# Side-chain changes in a minibinder against a DUF3010 family protein

The starting design was a helical minibinder of 64 residues, set against a mostly helical surface of a DUF3010 family protein from an uncultured Treponema species.

Target sequence: MHIGIEVKKQEIIIVSSNAIKNDLIPGYSVKLSLDNDEISECIDFKKSLKMLFEEKQVSQISLIVGNSDSSKIRIIIEYLIQEVSYQLNILINTYSSTAIKKLKDKFAKENKVDFSDYCSRFNLKKYQENAFLVTWRYGK

Starting design: MTPEQQREMDRNFSLTGLELGRLMVKSGDFPPEFIRHVLRSGIEQAEAFPELARQLREVLAEVQ

Predicted complex (target, then binder):
Amino acid sequence: MHIGIEVKKQEIIIVSSNAIKNDLIPGYSVKLSLDNDEISECIDFKKSLKMLFEEKQVSQISLIVGNSDSSKIRIIIEYLIQEVSYQLNILINTYSSTAIKKLKDKFAKENKVDFSDYCSRFNLKKYQENAFLVTWRYGK
Amino acid sequence: MTPEQQREMDRNFSLTGLELGRLMVKSGDFPPEFIRHVLRSGIEQAEAFPELARQLREVLAEVQ
Repeated sequence: MHIGIEVKKQEIIIVSSNAIKNDLIPGYSVKLSLDNDEISECIDFKKSLKMLFEEKQVSQISLIVGNSDSSKIRIIIEYLIQEVSYQLNILINTYSSTAIKKLKDKFAKENKVDFSDYCSRFNLKKYQENAFLVTWRYGK
Repeated sequence: MTPEQQREMDRNFSLTGLELGRLMVKSGDFPPEFIRHVLRSGIEQAEAFPELARQLREVLAEVQ
């Protein structure tokens, strides 16, 4: 199972995808939160990630990462995702948040449809779109 | 997974720990226990990369 992950404030947005003959199809969506930066909260967040990734049989992750101006909580969340993926031997690729517009433009050029319009076909919410999009770059 | 792919995963995880450790120490805004966790985790996976392990230990020594 391939998932895309975007970090928004204290939450992560997870969208699963399948690619069938170059058609990107969304699956399930999940949100998780890291409430604060205390060590006990980080441990609980890692436990939740491990349980989710094992239960959903995640085999690959596309993670959107922030730049050097990222908030403390975003940096912690991004690291914890990478740590858990490493511990579970899950392939992880990272994508700059600044590259998302370029990726949307490339999607539109190759598929002849605006990405948001494409997502509306599957009843995806706006907040899910970027996490879904980054799963498309797996085979590039 | 091939041994080569595993080695590259180990290196990349340890390098991630080094880069974040440096950023977090410079920032001063992160809990020291978290910084130590990141750096120690990177050191554990840097057995095959002595220069990377050395740099990780240097940063760990800077954590208050």

The binder's first two helices and the loop between them formed the interface. From the first helix, Met9, Asp10 and Phe13 gathered around target Tyr86, while Leu20 met target Tyr79. The second helix faced target Ile76, Tyr79, Glu83 and Tyr86, and Phe30 in the loop covered target Lys72, Ile75 and Ile76.

All structures and shifts in binding came from computation, not experiment. Each mutant was made from, and compared with, the best design up to that point, called the current lead. Residues belong to the binder unless marked as the target's.

## Alanine in place of Ser27

Ser27, in the first helix, had no lasting contact with the target. The alanine mutant ranked about level with the starting design, which remained the current lead. Ala27 also stayed clear of the target, suggesting that the hydroxyl mattered little. Elsewhere, Glu33 reached target Ile39.

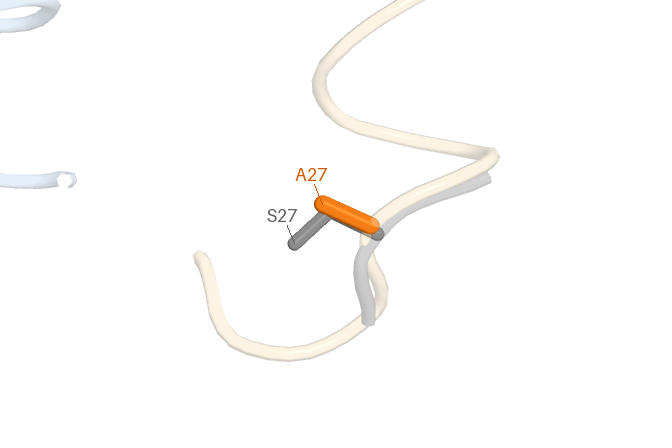
Alanine (orange) in place of Ser27 (gray), with no target residue (blue in other close-ups) near enough to draw. Each close-up shows one of several predicted models, with close polar atoms joined by dashes; only those that persist from model to model count as bonds in the text.

## Valine in place of Phe13 and isoleucine in place of Pro31

Phe13 lay against target Tyr79, Glu83 and Tyr86, and Pro31 in the loop touched target Asp37. This mutant ranked far lower. It could not be placed reliably on the target. Loss of the broad aromatic ring or loosening of the loop could have been responsible, but the changes were not separated.

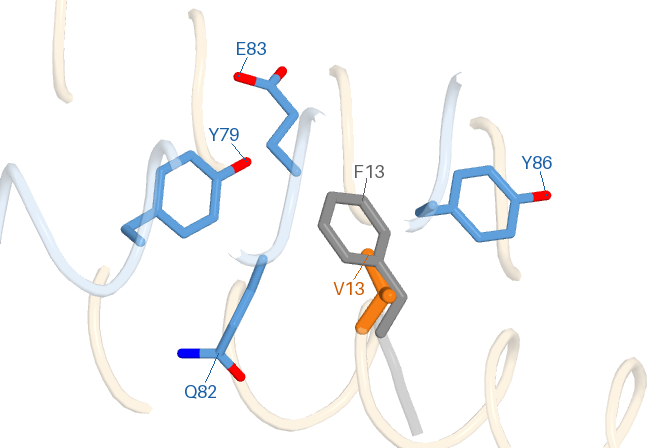
Valine in place of Phe13, with target Tyr79, Gln82, Glu83 and Tyr86.

## Methionine in place of Phe34

In the second helix, Phe34 rested on target Ile76 and Tyr79. With methionine there, the design ranked lower. Met34 kept only target Ile76, although Thr16 gained a hydrogen bond to target Gln82 and Glu33 met target Ile39. A flexible chain may have fitted this hydrophobic spot less well than a more rigid one.

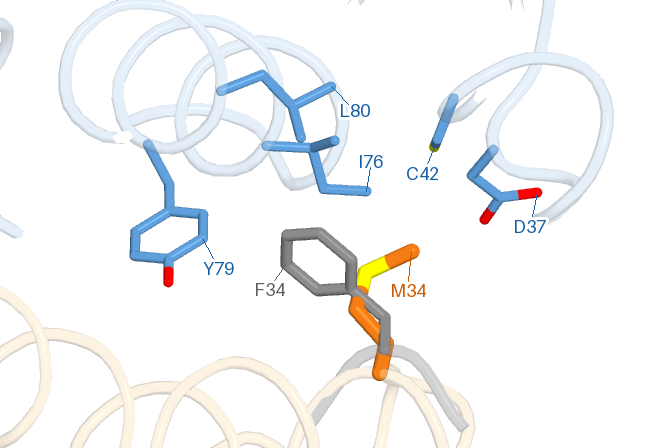
Methionine in place of Phe34, with target Cys42, Ile76, Tyr79 and Leu80.

## Tyrosine in place of Phe13 and isoleucine in place of Ser41

Phe13 contacted target Tyr79, Glu83 and Tyr86, whereas Ser41 in the second helix only grazed target Tyr79 and Glu83. The pair ranked far lower than the current lead. No dependable arrangement of the complex emerged. Both changes added bulk beside the same target residues, so crowding was a plausible cause.

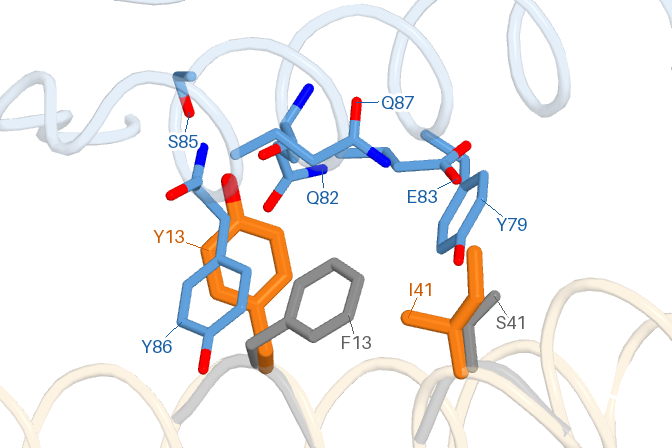
Tyrosine in place of Phe13 and isoleucine in place of Ser41, overlaid on the earlier pose near target Tyr79, Glu83 and Tyr86.

## Tryptophan in place of Met9 and tyrosine in place of Phe30

Met9 touched target Tyr86 and Asn89, and Phe30 covered target Lys72, Ile75 and Ile76. Together the changes ranked lower. Trp9 kept the methionine's partners, while Tyr30 lost target Ile75, which Leu20 picked up. A hydroxyl may have suited that nonpolar patch poorly, though the bulky tryptophan could also have contributed.

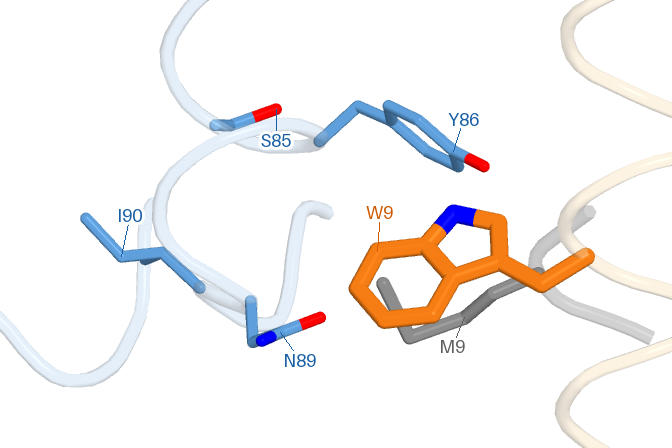
Tryptophan in place of Met9, with target Ser85, Tyr86, Asn89 and Ile90.

## Leucine in place of Phe13 and arginine in place of Phe34

Both phenylalanines met target Tyr79, with Phe13 also on target Glu83 and Tyr86 and Phe34 on target Ile76. The resulting mutant ranked lower. It adopted a different pose, with Leu13 against target Pro26, Tyr28, Asn123 and Leu124, and Arg34 in a salt bridge with target Glu41. Removing both rings while adding a charge probably spoiled the match to the original site.

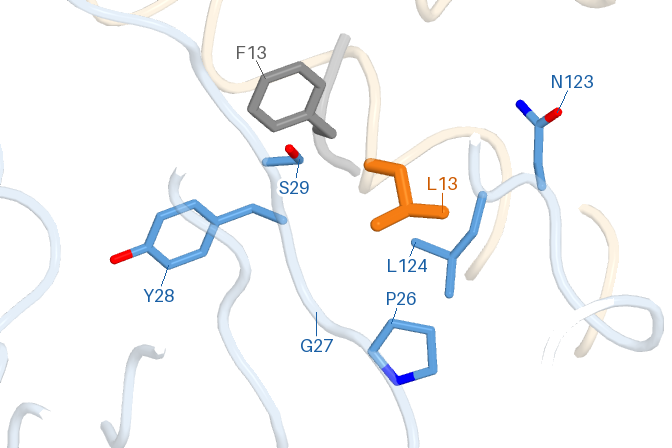
Leucine in place of Phe13, with the old binder overlaid on the new pose near target Pro26, Tyr28, Asn123 and Leu124.

## Glutamate in place of Gln5

Gln5, early in the first helix, did not consistently touch the target. The glutamate mutant ranked higher and became the current lead. Glu5 made no regular contact either, although Phe34 now reached target Cys42. The contacts offered no direct explanation, but a negative charge near a helix's amino terminus may have steadied it.

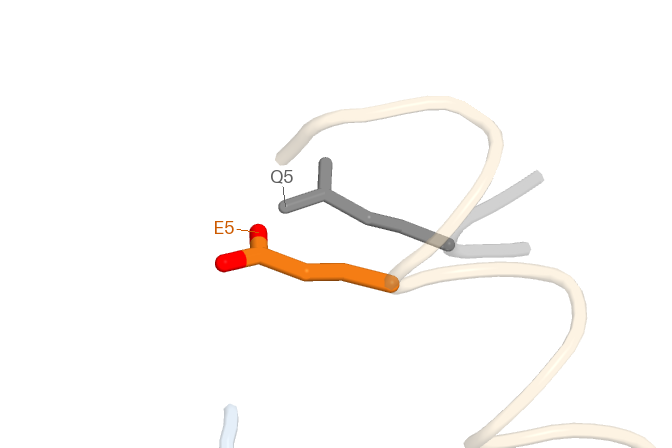
Glutamate in place of Gln5, with no target residue near enough to draw.

## Valine in place of both Glu8 and Phe34

Glu8 in the first helix had no regular target partner, while Phe34 lay against target Cys42, Ile76 and Tyr79. This design ranked higher, and both valines were carried forward with Glu5. Val8 stayed off the interface, Val34 met target Ile39 and Ile76, and His37 gained a hydrogen bond to target Lys46. A compact, branched side chain may have fitted well between the isoleucines, but neither change could be credited alone.

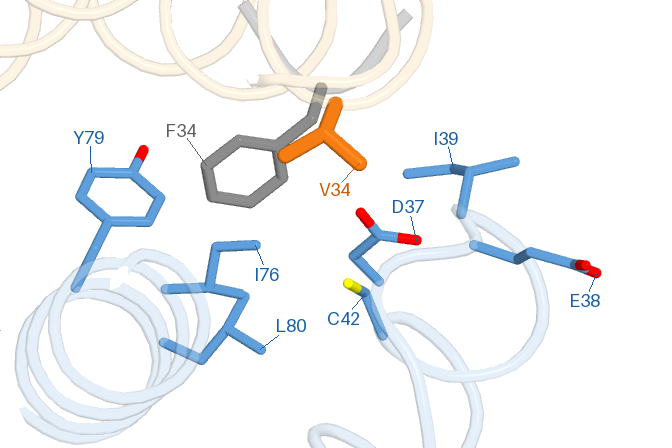
Valine in place of Phe34, with target Ile39, Cys42, Ile76 and Tyr79.

## Glutamine in place of Val34

Val34 sat against target Ile39 and Ile76. Glutamine at this position ranked far lower. The binder no longer had a well-defined position on the target, probably because a longer, polar side chain was a poor partner for the isoleucines.

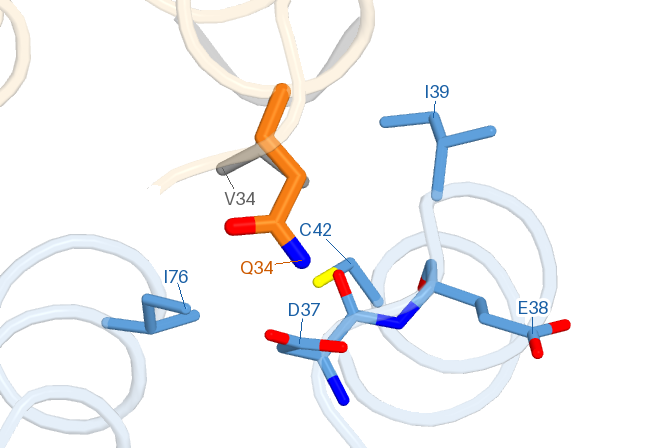
Glutamine in place of Val34, overlaid on the earlier pose near target Ile39, Cys42 and Ile76.

## Leucine in place of Phe13 and isoleucine in place of Leu20

Phe13 spanned target Tyr79, Glu83 and Tyr86, and Leu20 touched target Ile75 and Tyr79. The mutant ranked far lower. Its placement was too uncertain to assign contacts. Both new residues were hydrophobic, suggesting that shape also mattered at one or both positions.

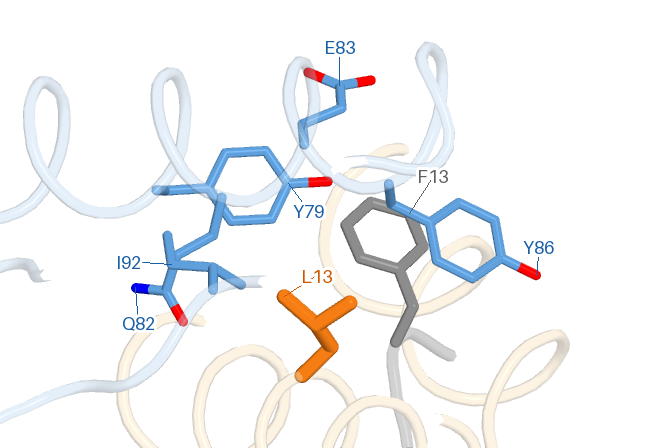
Leucine in place of Phe13, with target Tyr79, Gln82, Glu83 and Tyr86.

## Alanine in place of Leu20 and asparagine in place of Ser41

In the current lead, Leu20 rested on target Ile75 and Tyr79, and Ser41 hydrogen-bonded to target Glu83. Changing both gave a design that ranked far lower. Ala20 only brushed target Tyr79, Asn41 hydrogen-bonded to target Tyr79 and Glu83, and contacts with target Asp37 and Ile39 were lost. The added polar contact apparently could not offset the lost packing.

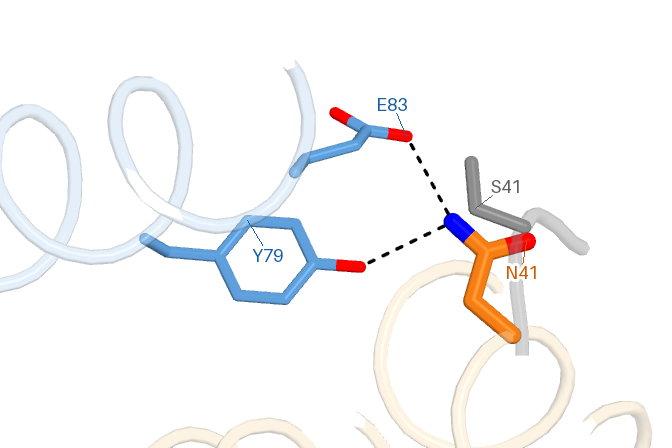
Asparagine in place of Ser41, with target Tyr79 and Glu83.

## Valine in place of Thr16

Thr16, in the first helix, made only glancing contact with target Gln82. The valine mutant ranked far lower. Val16 pressed against target Tyr79 and Gln82, but Pro31 lost target Asp37, and Val34 lost target Ile39 and Ile76. In this background, closer packing at position 16 may have tilted the loop and the start of the second helix away.

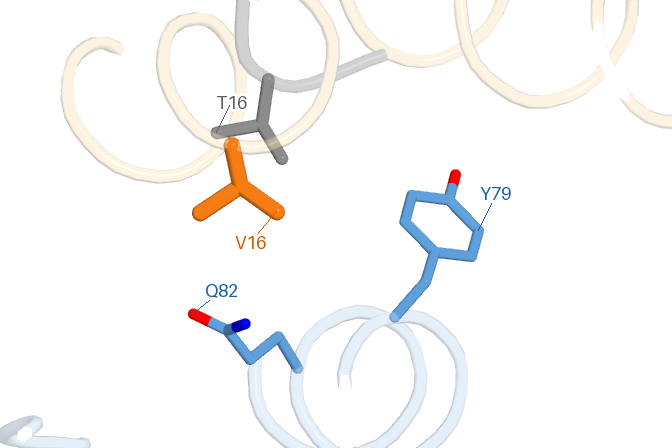
Valine in place of Thr16, with target Tyr79 and Gln82.

## Isoleucine in place of Phe30

The ring of Phe30 lay across target Lys72, Ile75 and Ile76. Isoleucine ranked lower. Ile30 missed target Ile75, although Met24 now reached it, and Ser41 lost its hydrogen bond to target Glu83. The smaller, branched side chain probably covered the patch less fully.

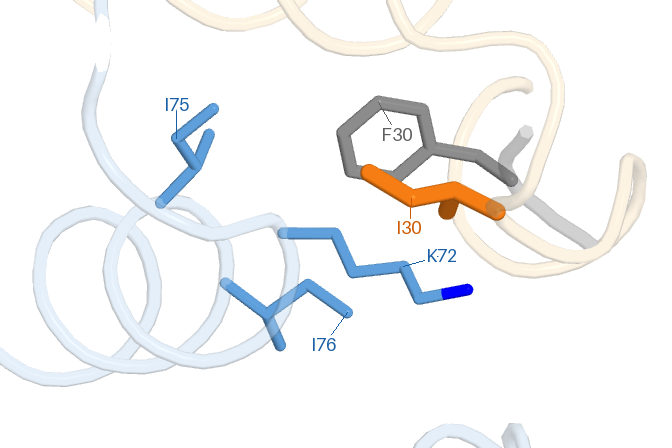
Isoleucine in place of Phe30, with target Lys72, Ile75 and Ile76.

## Tryptophan in place of Phe30 and tyrosine in place of Pro31

Within the loop, Phe30 met target Lys72, Ile75 and Ile76, and Pro31 met target Asp37. This combination ranked lower. Both new residues kept those partners, and Tyr31 added target Glu38, so the contacts did not explain the result. Extra bulk or the loss of proline's rigidity may have disturbed the loop.

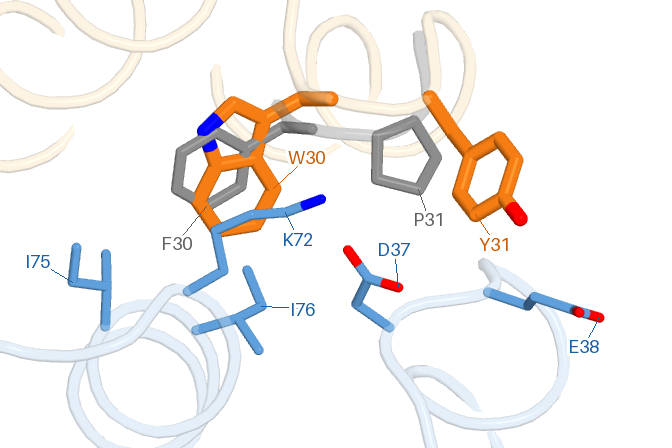
Tryptophan in place of Phe30 and tyrosine in place of Pro31, with target Asp37, Glu38, Lys72, Ile75 and Ile76.

## Tyrosine in place of Leu20

Leu20 contacted target Ile75 and Tyr79. With tyrosine, the design ranked higher and took over as the current lead. Tyr20 kept those partners, lay against target Glu78 and hydrogen-bonded to target Glu78 and Gln82. Leu23 also reached target Ser68 and Ile75, while Ser41 lost its bond to target Glu83. The ring probably preserved the nonpolar packing while carrying a hydroxyl to the patch's polar edge.

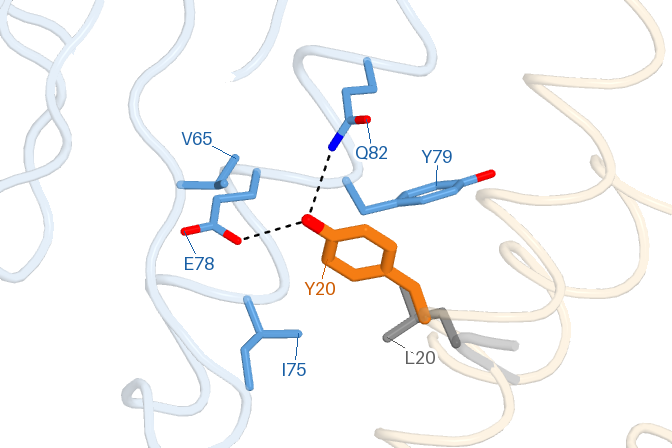
Tyrosine in place of Leu20, with target Ile75, Glu78, Tyr79 and Gln82.

## Valine in place of Thr16 and alanine in place of Gln45

Thr16 now rested on target Tyr79 and Gln82, and Gln45 in the second helix touched and hydrogen-bonded to target Tyr86. The mutant ranked about the same and was not kept. Val16 retained the threonine's partners, and Ala45 touched target Tyr86 without the hydrogen bond. Pro31 again lost target Asp37 and Val34 lost target Ile39, but Val34 held on to target Ile76. Either Tyr20 or Ala45 may have made valine more tolerable than before.

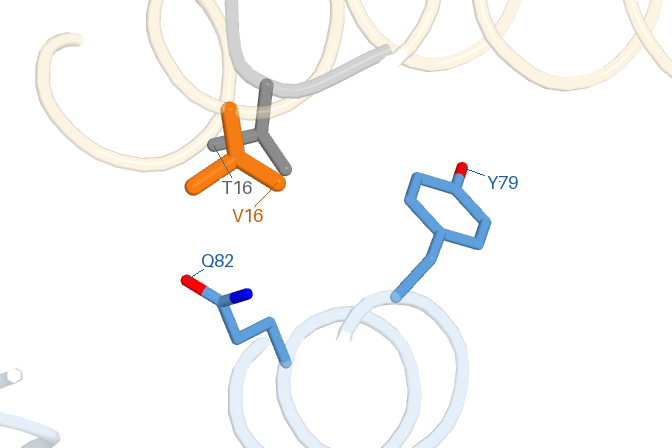
Valine in place of Thr16, beside target Tyr79 and Gln82.

## Threonine in place of Phe30

Phe30 still covered target Lys72, Ile75 and Ile76. The design with threonine ranked far lower. Thr30 had no persistent partner, and the binder shifted, with Met9 reaching target Leu91 and Ile92 and Tyr20 leaving target Glu78. A small polar residue was probably unable to anchor the loop.

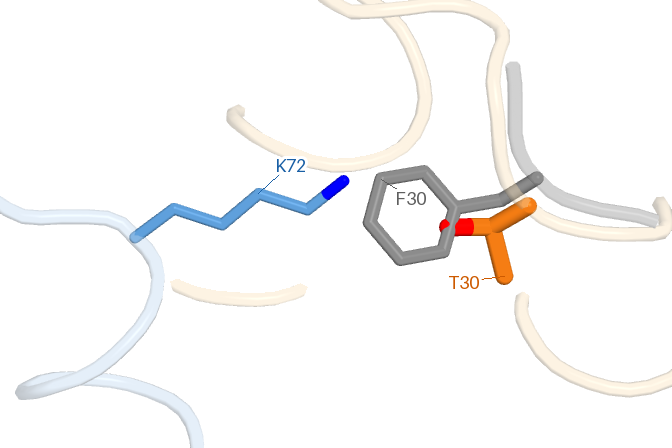
Threonine in place of Phe30, with the old binder overlaid on the new pose near target Lys72.

## Aspartate in place of Glu51

Glu51 lay in the third helix, off the interface. The ranking was essentially unchanged with aspartate, and the current lead stood. Asp51 also stayed clear of the target, although Asp29 lost a backbone hydrogen bond with target Lys72. Shortening this side chain while keeping its charge appeared to matter little.

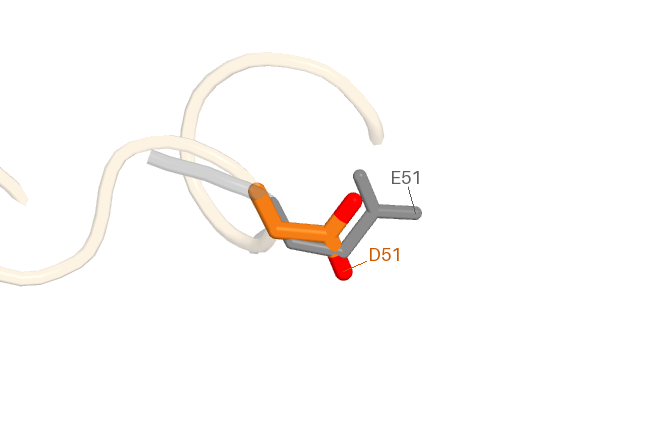
Aspartate in place of Glu51, with no target residue near enough to draw.

## Glutamine in place of Met9 and leucine in place of Tyr20

Met9 touched target Tyr86 and Asn89, while Tyr20 lay on target Ile75, Glu78 and Tyr79 and hydrogen-bonded to target Glu78 and Gln82. This mutant ranked lower. Gln9 bonded to the backbone of target Ile90 and Ile92, and Leu20 kept only target Ile75 and Tyr79. Losing the tyrosine's hydrogen bonds probably contributed, given the earlier single change at position 20, but the effect of Gln9 was unresolved.

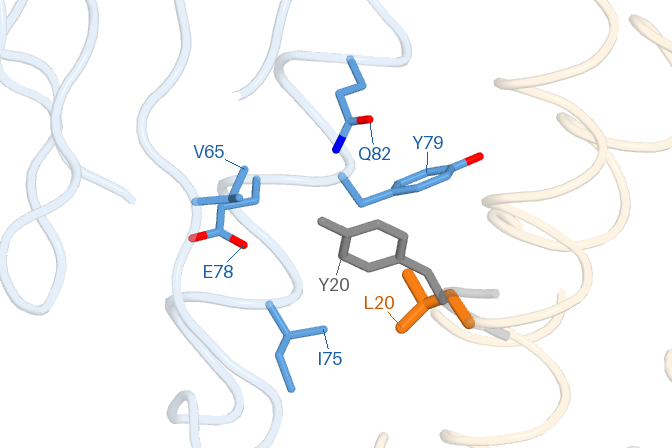
Leucine in place of Tyr20, with target Ile75, Glu78, Tyr79 and Gln82.

## The final design and the target's preferences

The best design overall carried glutamate in place of Gln5, valine in place of Glu8, tyrosine in place of Leu20 and valine in place of Phe34. It ranked far higher than the starting design, and its interface was predicted with confidence.

Final design: MTPEEQRVMDRNFSLTGLEYGRLMVKSGDFPPEVIRHVLRSGIEQAEAFPELARQLREVLAEVQ

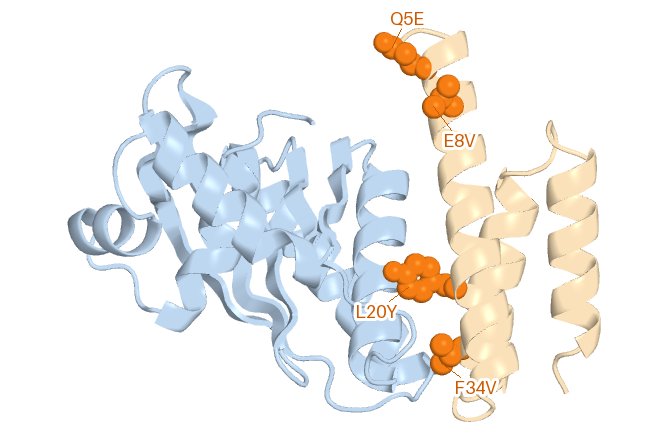
The final complex, with the target in pale blue, the binder in pale orange and side chains that differ from the start as orange spheres.

The predictions favored aromatic residues at binder positions 13, 20 and 30, spread along the target surface from Lys72 to Tyr86. Position 20 did best with tyrosine, which combined packing against target Ile75 and Tyr79 with hydrogen bonds to target Glu78 and Gln82. Position 30 did best with phenylalanine over target Lys72, Ile75 and Ile76. Every mutant lacking Phe13 ranked lower and lost the original pose, although each carried a second change. Position 34 appeared to need a nonpolar side chain of limited flexibility, such as valine against target Ile39 and Ile76. Around these positions, Asp10 and Gln45 hydrogen-bonded to target Tyr86, and His37 to target Lys46 and Glu83.

The predictions disfavored polar or flexible side chains at position 34, smaller ones at position 30, and valine at position 16 alongside Leu20. Replacing Met9, Pro31 or Ser41 also fared poorly, though only paired changes were tried. Added contacts alone did not ensure better predicted binding, and the favored designs gained them while keeping the loop and both interface helices seated on the target.